Student: The target is an Hpt domain-containing protein from Eubacteriales.

Target sequence: MSLYKFYRAIDGDFEAACRRFYNENMLQKFLIRFLDEPCCAELNDALGRHDRDAAIKAVHTLTGQARSFGFIRLEKKSAALLQALRGNRDEEITELRYEVTAEYIGIVQAIRSLASELGIFM

Starting minibinder: MSNYRDELKFIKEALEDALKQLKKKGASKEAVKEVFDAYANLAKSALDGLEEEGDDEARDEYREAFRELKKKVDKIIKAQ

Here is the predicted structure of the unmutated complex.
């Protein structure tokens, strides 16, 4: 039930994630490992430096990860940010950066709660 | 940072096991590709990490390993 609770908390697609990772045990292991993924930090660093190409690379990778894990809201927001970056739509980039970061933080907090419940992965 | 080799090893082994089970079950072309793509997406960040650290030998080794796994995927799909 821990994985079901996690996906409900983030409004994610549990069935798709299970299908993509083949089984729940493997999905759980990769969720814990997601805490170490640098893409969101790299995205925000690139945006702060005004390095559009680096930001595109980071957000493209983050979008793929979000899709794999069934993080529906993160996938939508990061894909929208990717398109705004490709189109140089500065007002959208600013707003979507905050939305992506907020969603990412919520997911990280939910993963930390999952790990705490399991005890054996922290 | 030094954990990129460990991450890629974990991803590779998990994918190898998943593909073995999918082949055993006669999984559809779409199911096999969906699983491969999910794991490949996870490997991308760690491969980039090896490149940034200048560990070109490990990066090239793992790129080749994933290329070989793609060939296995193609064989599984073709057998259908």
């Amino acid at each position: 039930m821990s994985l079901y609770k996690f996906y409900r908390a983030i409004d994610g697609d549990f069935e798709a994630a299970c299908r993509r990772f083949y089984n729940e045990n493997m999905l759980q292991k990769f969720l814990i490992r997601f805490l170490d993924e640098p893409c969101c930090a790299e995205l925000n660093d690139a945006l702060g430096r005004h390095d559009r190409d680096a930001a595109i690379k980071a957000v493209h990778t983050l979008t793929g990860q979000a899709r794999s894990f069934g993080f529906i809201r993160l996938e939508k927001k990061s894909a929208a940010l990717l398109q705004a970056l490709r189109g140089n739509r500065d007002e959208e980039i600013t707003e979507l950066r905050y939305e992506v970061t907020a969603e990412y933080i919520g997911i990280v907090q939910a993963i930390r709660s999952l790990a705490s419940e399991l005890g054996i992965f922290m | 940072m030094s954990n990129y080799r460990d991450e890629l090893k974990f991803i590779k082994e998990a994918l190898e096991d998943a593909l073995k089970q999918l082949k055993k079950k006669g999984a559809s072309k779409e199911a096999v590709k969906e699983v491969f793509d999910a794991y490949a997406n996870l490997a991308k960040s760690a491969l980039d990490g090896l490149e940034e650290e200048g560990d070109d030998e490990a990066r090239d080794e793992y790129r080749e390993a994933f290329r070989e796994l793609k060939k296995k995927v193609d064989k599984i799909i073709k057998a259908q």

Tutor: All structures and binding effects here are predictions rather than measurements, and may be mistaken.

Student: What do Glu7→Ala and Ala38→Leu do to the binder?

Tutor: They make it a much poorer predicted binder. Originally, Glu7 forms a salt bridge with target Arg33, and Ala38 rests against target Arg20 while making a backbone hydrogen bond with target Ser68. The mutant has no reliable modelled position, so a lost charge pair and crowding by leucine are only possible explanations.

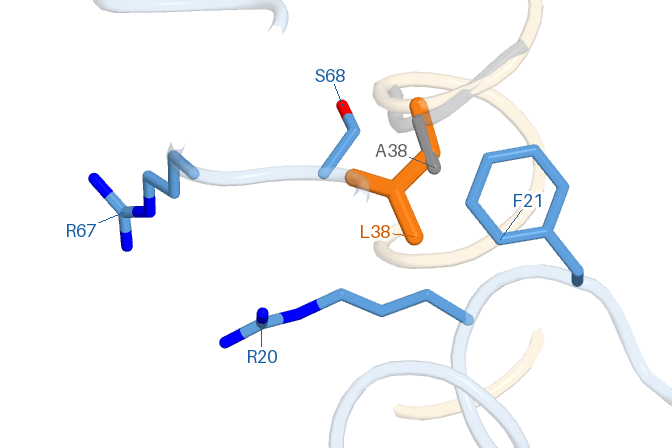
Ala38→Leu is overlaid on the earlier pose, with the old side chain gray, the new one orange, and target Arg20, Phe21 and Ser68 blue. Only one of the repeated predictions is pictured each time, with dashes for its possible hydrogen bonds; the description keeps to bonds found in a majority of the models.

Student: What about Ile11→Lys and Glu34→Asp on the starting design?

Tutor: That pair is computed to be unfavorable. Lys11 keeps isoleucine's contact with target Phe30 and adds a salt bridge to target Glu37. However, Glu34 pairs with target Arg19 and Arg20, whereas Asp34 only grazes the latter. Aspartate may be too short despite having the same charge.

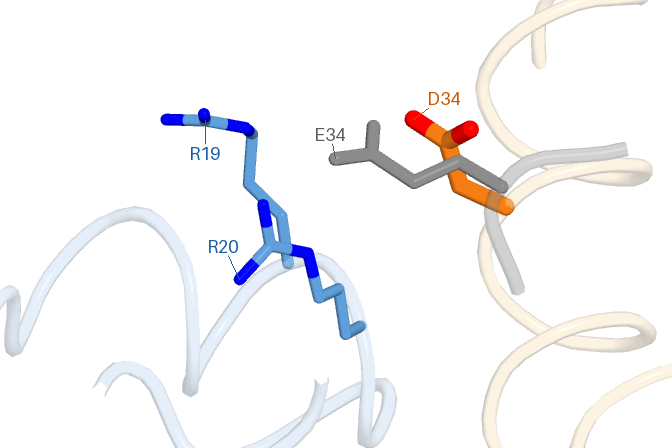
Glu34→Asp is shown beside target Arg19 and Arg20.

Student: How do Phe10→Tyr and Tyr39→Phe fare?

Tutor: The mutant is a poorer predicted binder. Phe10 lies against target Met26, Lys29, Phe30 and Arg33, while tyrosine keeps only Phe30 and Arg33. Binder Phe39 still meets target Phe21 and Phe30 and adds Met26, but lacks the hydroxyl that hydrogen-bonds to Phe21's backbone. Either loss could matter.

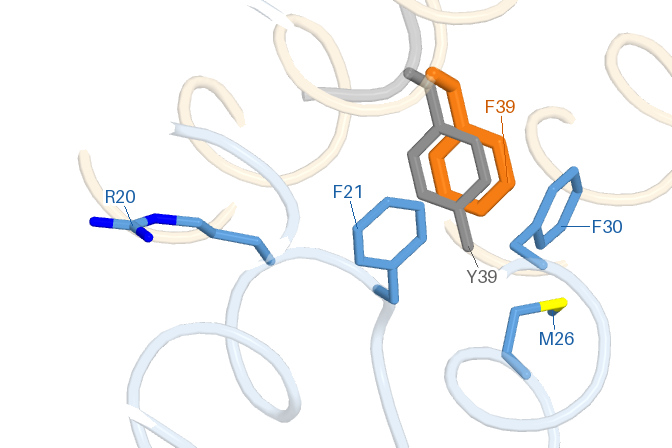
Tyr39→Phe appears with target Phe21, Met26 and Phe30.

Student: And Gln21→Tyr with Asn41→Ser?

Tutor: This is computed to be unfavorable, so the starting design remains the running best. Binder position 21 touches target Tyr22 either way. Asn41 hydrogen-bonds to the target's Gly64 backbone and Ser68, which the shorter serine scarcely reaches. That may contribute, as may packing lost elsewhere along the binder's first helix.

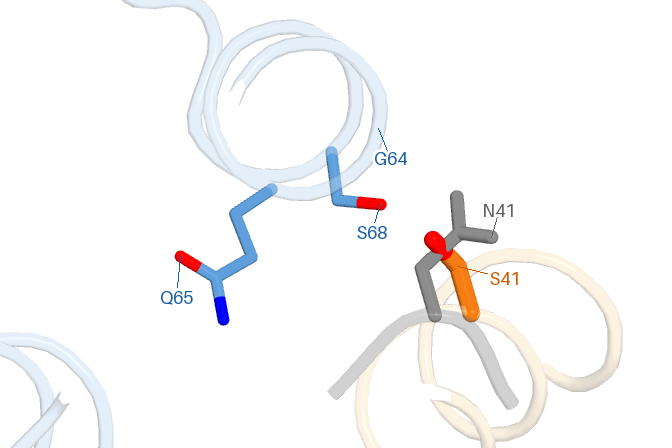
Asn41→Ser is drawn with target Gly64, Gln65 and Ser68.

Student: What happens with Ser2→Val, Glu7→Asn and Ser45→Gly?

Tutor: The mutant is a much better predicted binder and becomes the running best. In the binder's opening loop, Val2 reaches target Pro38, where serine has no steady contact. Asn7 trades the salt bridge to target Arg33 for a hydrogen bond and removes a negative charge near target Glu37, plausibly easing repulsion. Gly45 gives up serine's hydrogen bond to that glutamate but may let the second helix settle closer. Their separate contributions are unknown.

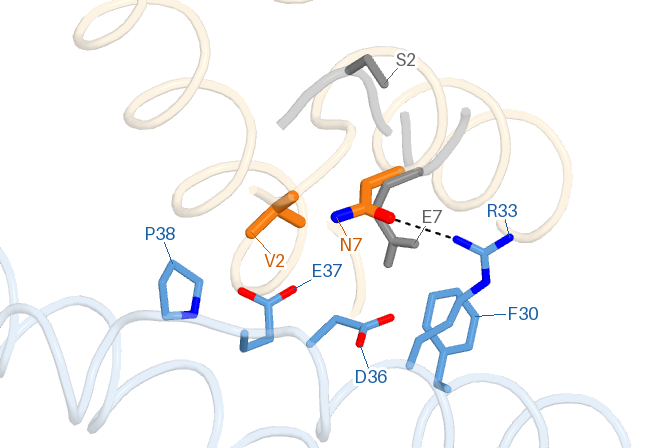
Glu7→Asn and Ser2→Val are shown near target Arg33, Glu37 and Pro38.

Student: From there, what about Glu34→Lys, Val35→Asp and Asp48→Glu?

Tutor: Together they are computed to be strongly unfavorable, leaving no dependable model of the complex. In the running best, Glu34 pairs with target Arg19 and Arg20, Val35 touches target Arg20, and Asp48 touches target Lys57. Repulsion between the new lysine and those arginines is a reasonable suspect.

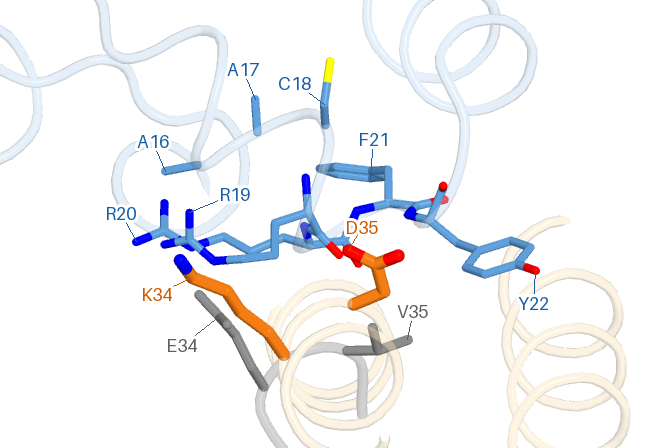
Val35→Asp and Glu34→Lys are overlaid on the earlier pose near target Arg19 and Arg20.

Student: How about Asp6→Asn, Phe10→Tyr and Gln21→Leu?

Tutor: That gives a far poorer predicted binder, whose placement is uncertain. Neutral asparagine cannot retain Asp6's salt bridge to target Arg33. Tyrosine adds a polar group where Phe10 nestles against target Met26 and Phe30, and leucine alters the contact with target Tyr22. The blame cannot be divided among them.

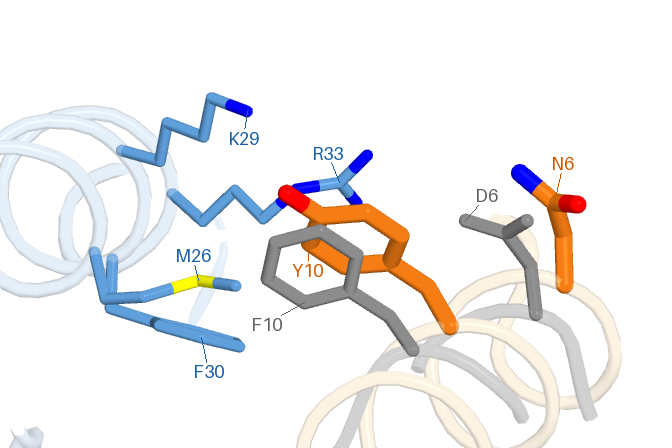
Phe10→Tyr and Asp6→Asn appear with target Met26, Lys29, Phe30 and Arg33.

Student: What do Asp6→Thr and Ile11→Val do?

Tutor: They are computed to be very unfavorable. Thr6 loses the salt bridge to target Arg33 and finds no steady partner, while Val11 still touches target Phe30 with a smaller side chain. An acid at binder position 6 may be valuable, though contacts also shift along the second helix.

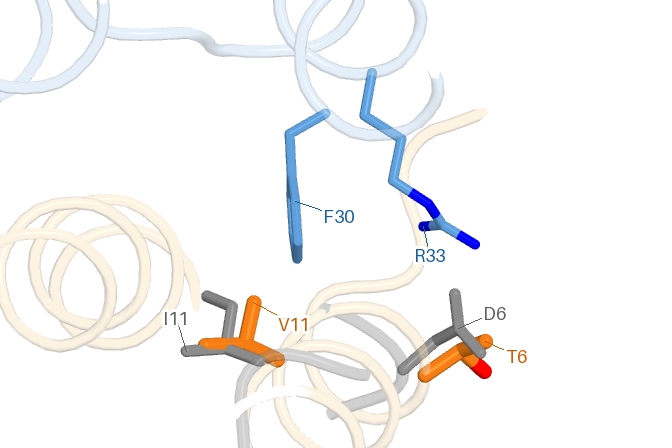
Ile11→Val and Asp6→Thr are drawn beside target Phe30 and Arg33.

Student: And Leu42→Ile with Asp48→Asn?

Tutor: This mutant is a far better predicted binder, and both substitutions carry forward. Like leucine, Ile42 sits against target Phe21, Phe30, Gln65 and Phe69, so the contacts do not explain any benefit from its different branching. Binder position 48 switches from touching target Lys57 to hydrogen-bonding with target Thr61. That may help, as may new packing elsewhere, including binder Tyr4 against target Pro38.

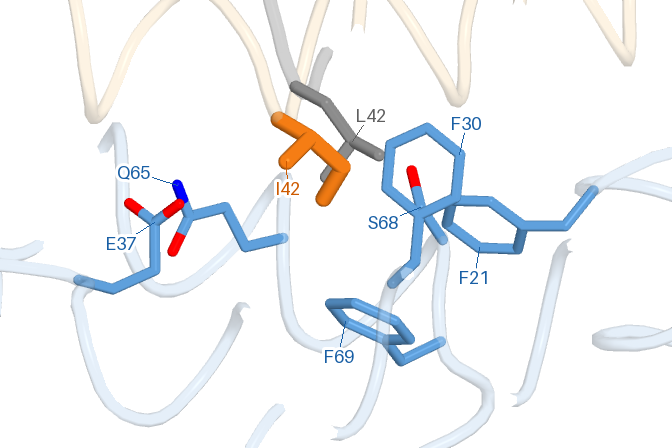
Leu42→Ile is shown among target Phe21, Phe30, Gln65 and Phe69.

Student: What comes of Tyr39→Ile and Gly49→Glu?

Tutor: The result is a much poorer predicted binder, with no trustworthy bound arrangement. Isoleucine lacks both Tyr39's ring, which meets target Phe21 and Phe30, and its hydrogen-bonding hydroxyl. Gly49 lightly brushes target Pro38 and Glu42, so a glutamate there might bring crowding or repulsion.

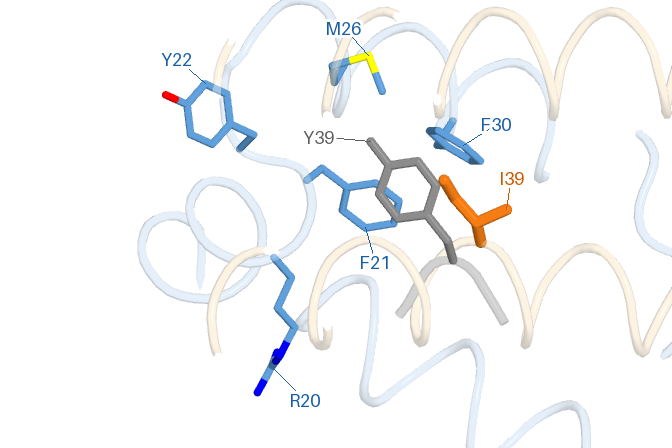
Tyr39→Ile appears near target Phe21, Met26 and Phe30.

Student: How do Tyr4→Trp, Asn7→Trp and Phe10→Glu compare with the running best?

Tutor: They are computed to be unfavorable. Trp4 preserves the contact with target Pro38. Trp7 leans on target Arg33 and Glu37 but loses asparagine's hydrogen bonds to target Arg33 and Asp36. Glu10 forms salt bridges with target Lys29 and Arg33, while binder Asp6 loses its own. The new charge pairs may not repay the lost hydrogen bonds and Phe10's aromatic packing.

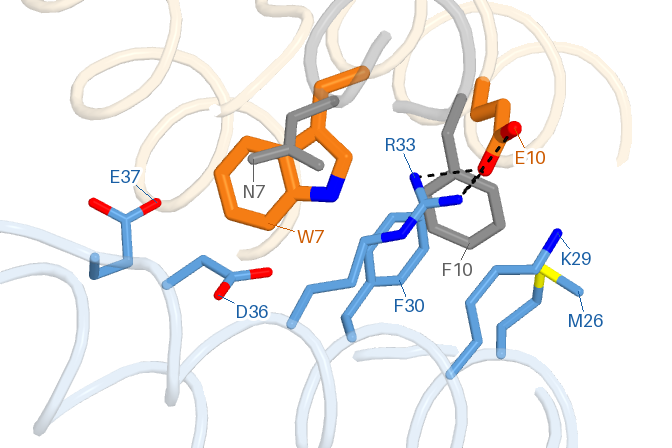
Phe10→Glu and Asn7→Trp are shown with target Lys29, Arg33, Asp36 and Glu37.

Student: What about Tyr4→Arg, Asn41→Ser and Asn48→Lys?

Tutor: This is a far poorer predicted binder. Arg4 loses tyrosine's contact with target Pro38. Ser41 keeps the hydrogen bond to the target's Gly64 backbone but not to Ser68. Lys48 exchanges the bond to target Thr61 for a salt bridge with target Glu42, while binder Glu51 loses its pairing with target Lys57. The losses apparently outweigh the gain.

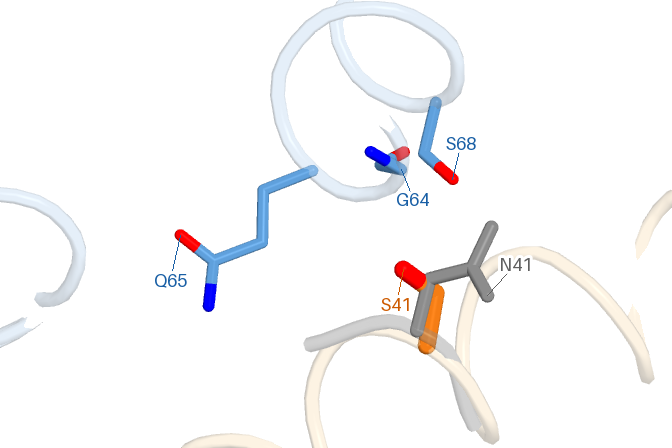
Asn41→Ser appears beside target Gly64, Gln65 and Ser68.

Student: And Phe10→Trp, Ala18→Leu and Gln21→Val?

Tutor: The combination is computed to be highly unfavorable, and the mutant cannot be placed with confidence. Beforehand, Phe10 fits against the target helix bearing Phe30, while binder Ala18 and Gln21 touch target Tyr22. The bulkier tryptophan and leucine might not fit, and valine tends to suit helices poorly.

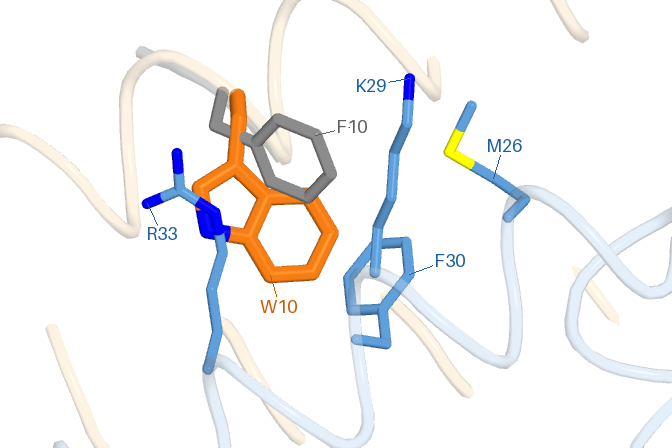
Phe10→Trp is overlaid on the earlier pose beside target Met26, Lys29, Phe30 and Arg33.

Student: What is the effect of Glu34→Arg and Asp37→Arg?

Tutor: They yield a much poorer predicted binder, again without a reliable pose. Binder Asp37 only skims target Ser68, but replacing Glu34 removes the partner of target Arg19 and Arg20. Added positive charge probably repels those arginines, consistent with the earlier lysine mutant.

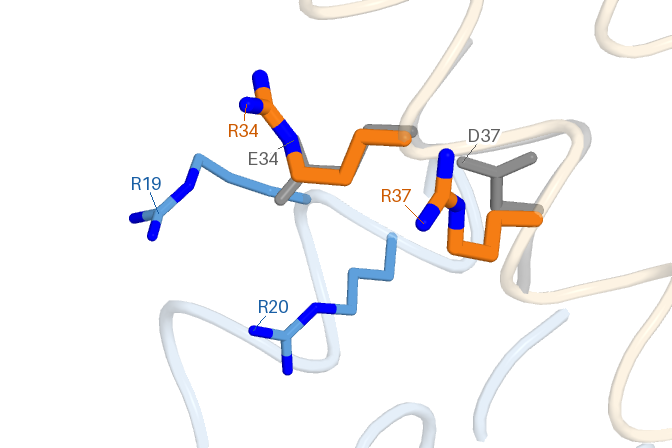
Glu34→Arg and Asp37→Arg are drawn with target Arg19 and Arg20.

Student: How about Leu22→Phe, Ala31→Gln and Ala46→Tyr?

Tutor: These are computed to be favorable, giving a new running best. Where Ala46 hardly reaches target Glu37, tyrosine lies against target Asp36 and Glu37 and hydrogen-bonds to the backbone of target Arg33. Binder Phe22 retains leucine's contact with target Tyr22, and position 31 has no steady contact either way. Tyrosine's reach is a plausible explanation, though no mutant isolates it.

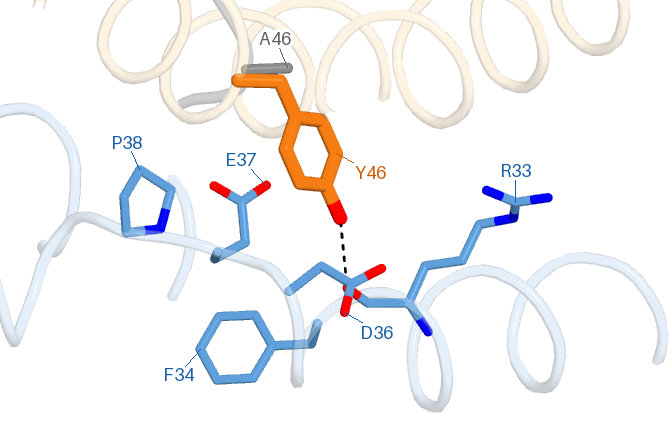
Ala46→Tyr is shown near target Arg33, Asp36 and Glu37.

Student: What happens with Asp37→Tyr, Ile42→Glu and Glu52→Ile?

Tutor: Predicted binding is about the same, and the running best stays. Binder position 37 still only skims target Ser68. The new glutamate keeps isoleucine's largely aromatic neighbors but sits near target Glu37, a like charge. Meanwhile, Ile52 keeps the contact with target Glu42 while removing a like charge there. A cost and a benefit may cancel.

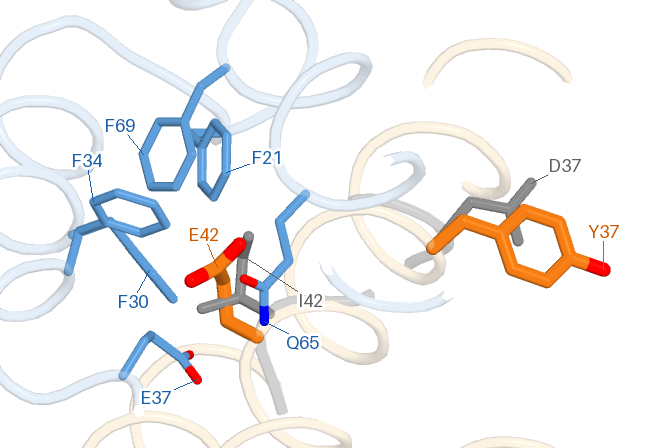
Ile42→Glu and Asp37→Tyr appear with target Phe21, Phe30, Glu37 and Phe69.

Student: And Phe10→Ala, Ile42→Arg and Gly45→Trp?

Tutor: That set is computed to be strongly unfavorable. Ala10 loses phenylalanine's contacts with target Met26 and Lys29. Arg42 gains a salt bridge to target Glu37 and a hydrogen bond to target Gln65, but leaves target Phe30. Trp45 presses against target Pro38, Cys39 and Thr61, which glycine only grazes. Lost hydrophobic packing or tryptophan's bulk could be responsible.

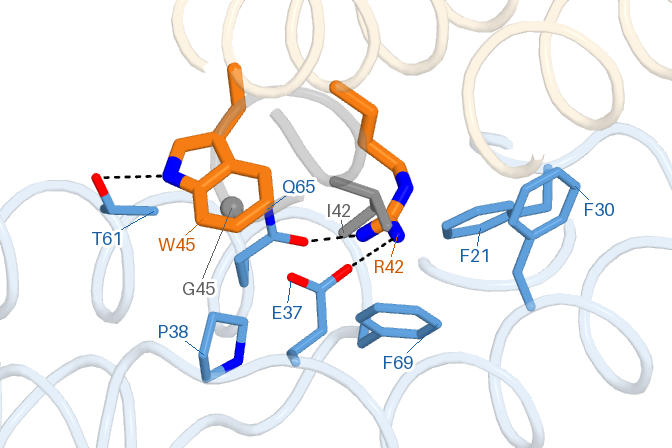
Ile42→Arg and Gly45→Trp are drawn with target Phe30, Glu37, Pro38, Thr61 and Gln65.

Student: Which design is best overall?

Tutor: It carries Ser2→Val, Glu7→Asn, Leu22→Phe, Ala31→Gln, Leu42→Ile, Ser45→Gly, Ala46→Tyr and Asp48→Asn. It is a far better predicted binder than the start, with a confidently modelled interface.

Final sequence: MVNYRDNLKFIKEALEDALKQFKKKGASKEQVKEVFDAYANIAKGYLNGLEEEGDDEARDEYREAFRELKKKVDKIIKAQ

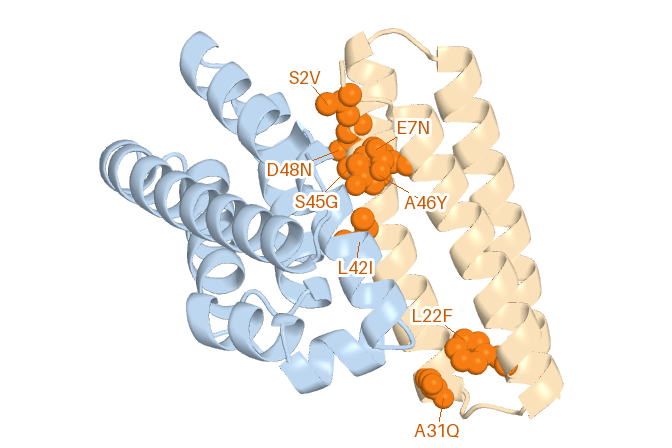
The final complex has the target in pale blue and the binder in pale orange, with side chains that differ from the start as orange spheres.

Student: So what does this target want from a binder?

Tutor: Every mutant combines substitutions, so lessons about single positions are inferences. The predictions favor covering the target's aromatic patch of Phe21, Phe30 and Phe69 with binder Phe10, Ile11, Tyr39 and Ile42, although position 42 accepts glutamate in one combination.

Around that core, they favor acids facing arginines: binder Asp6 for target Arg33, and binder Glu34 for target Arg19 and Arg20. They also favor neutral hydrogen-bonding side chains on the binder, with asparagine at 7, 41 and 48, and tyrosine at 39 and 46 reaching the target backbone. Binder positions 38 and 45 stay small, while Val2, Tyr4 and Phe22 provide packing at the edges.

The predictions argue against positive charge or a shorter acid at binder position 34, replacing its Asp6, Phe10 or Tyr39, and shortening its Asn41. They also discourage giving up existing packing and hydrogen bonds just to gain a salt bridge.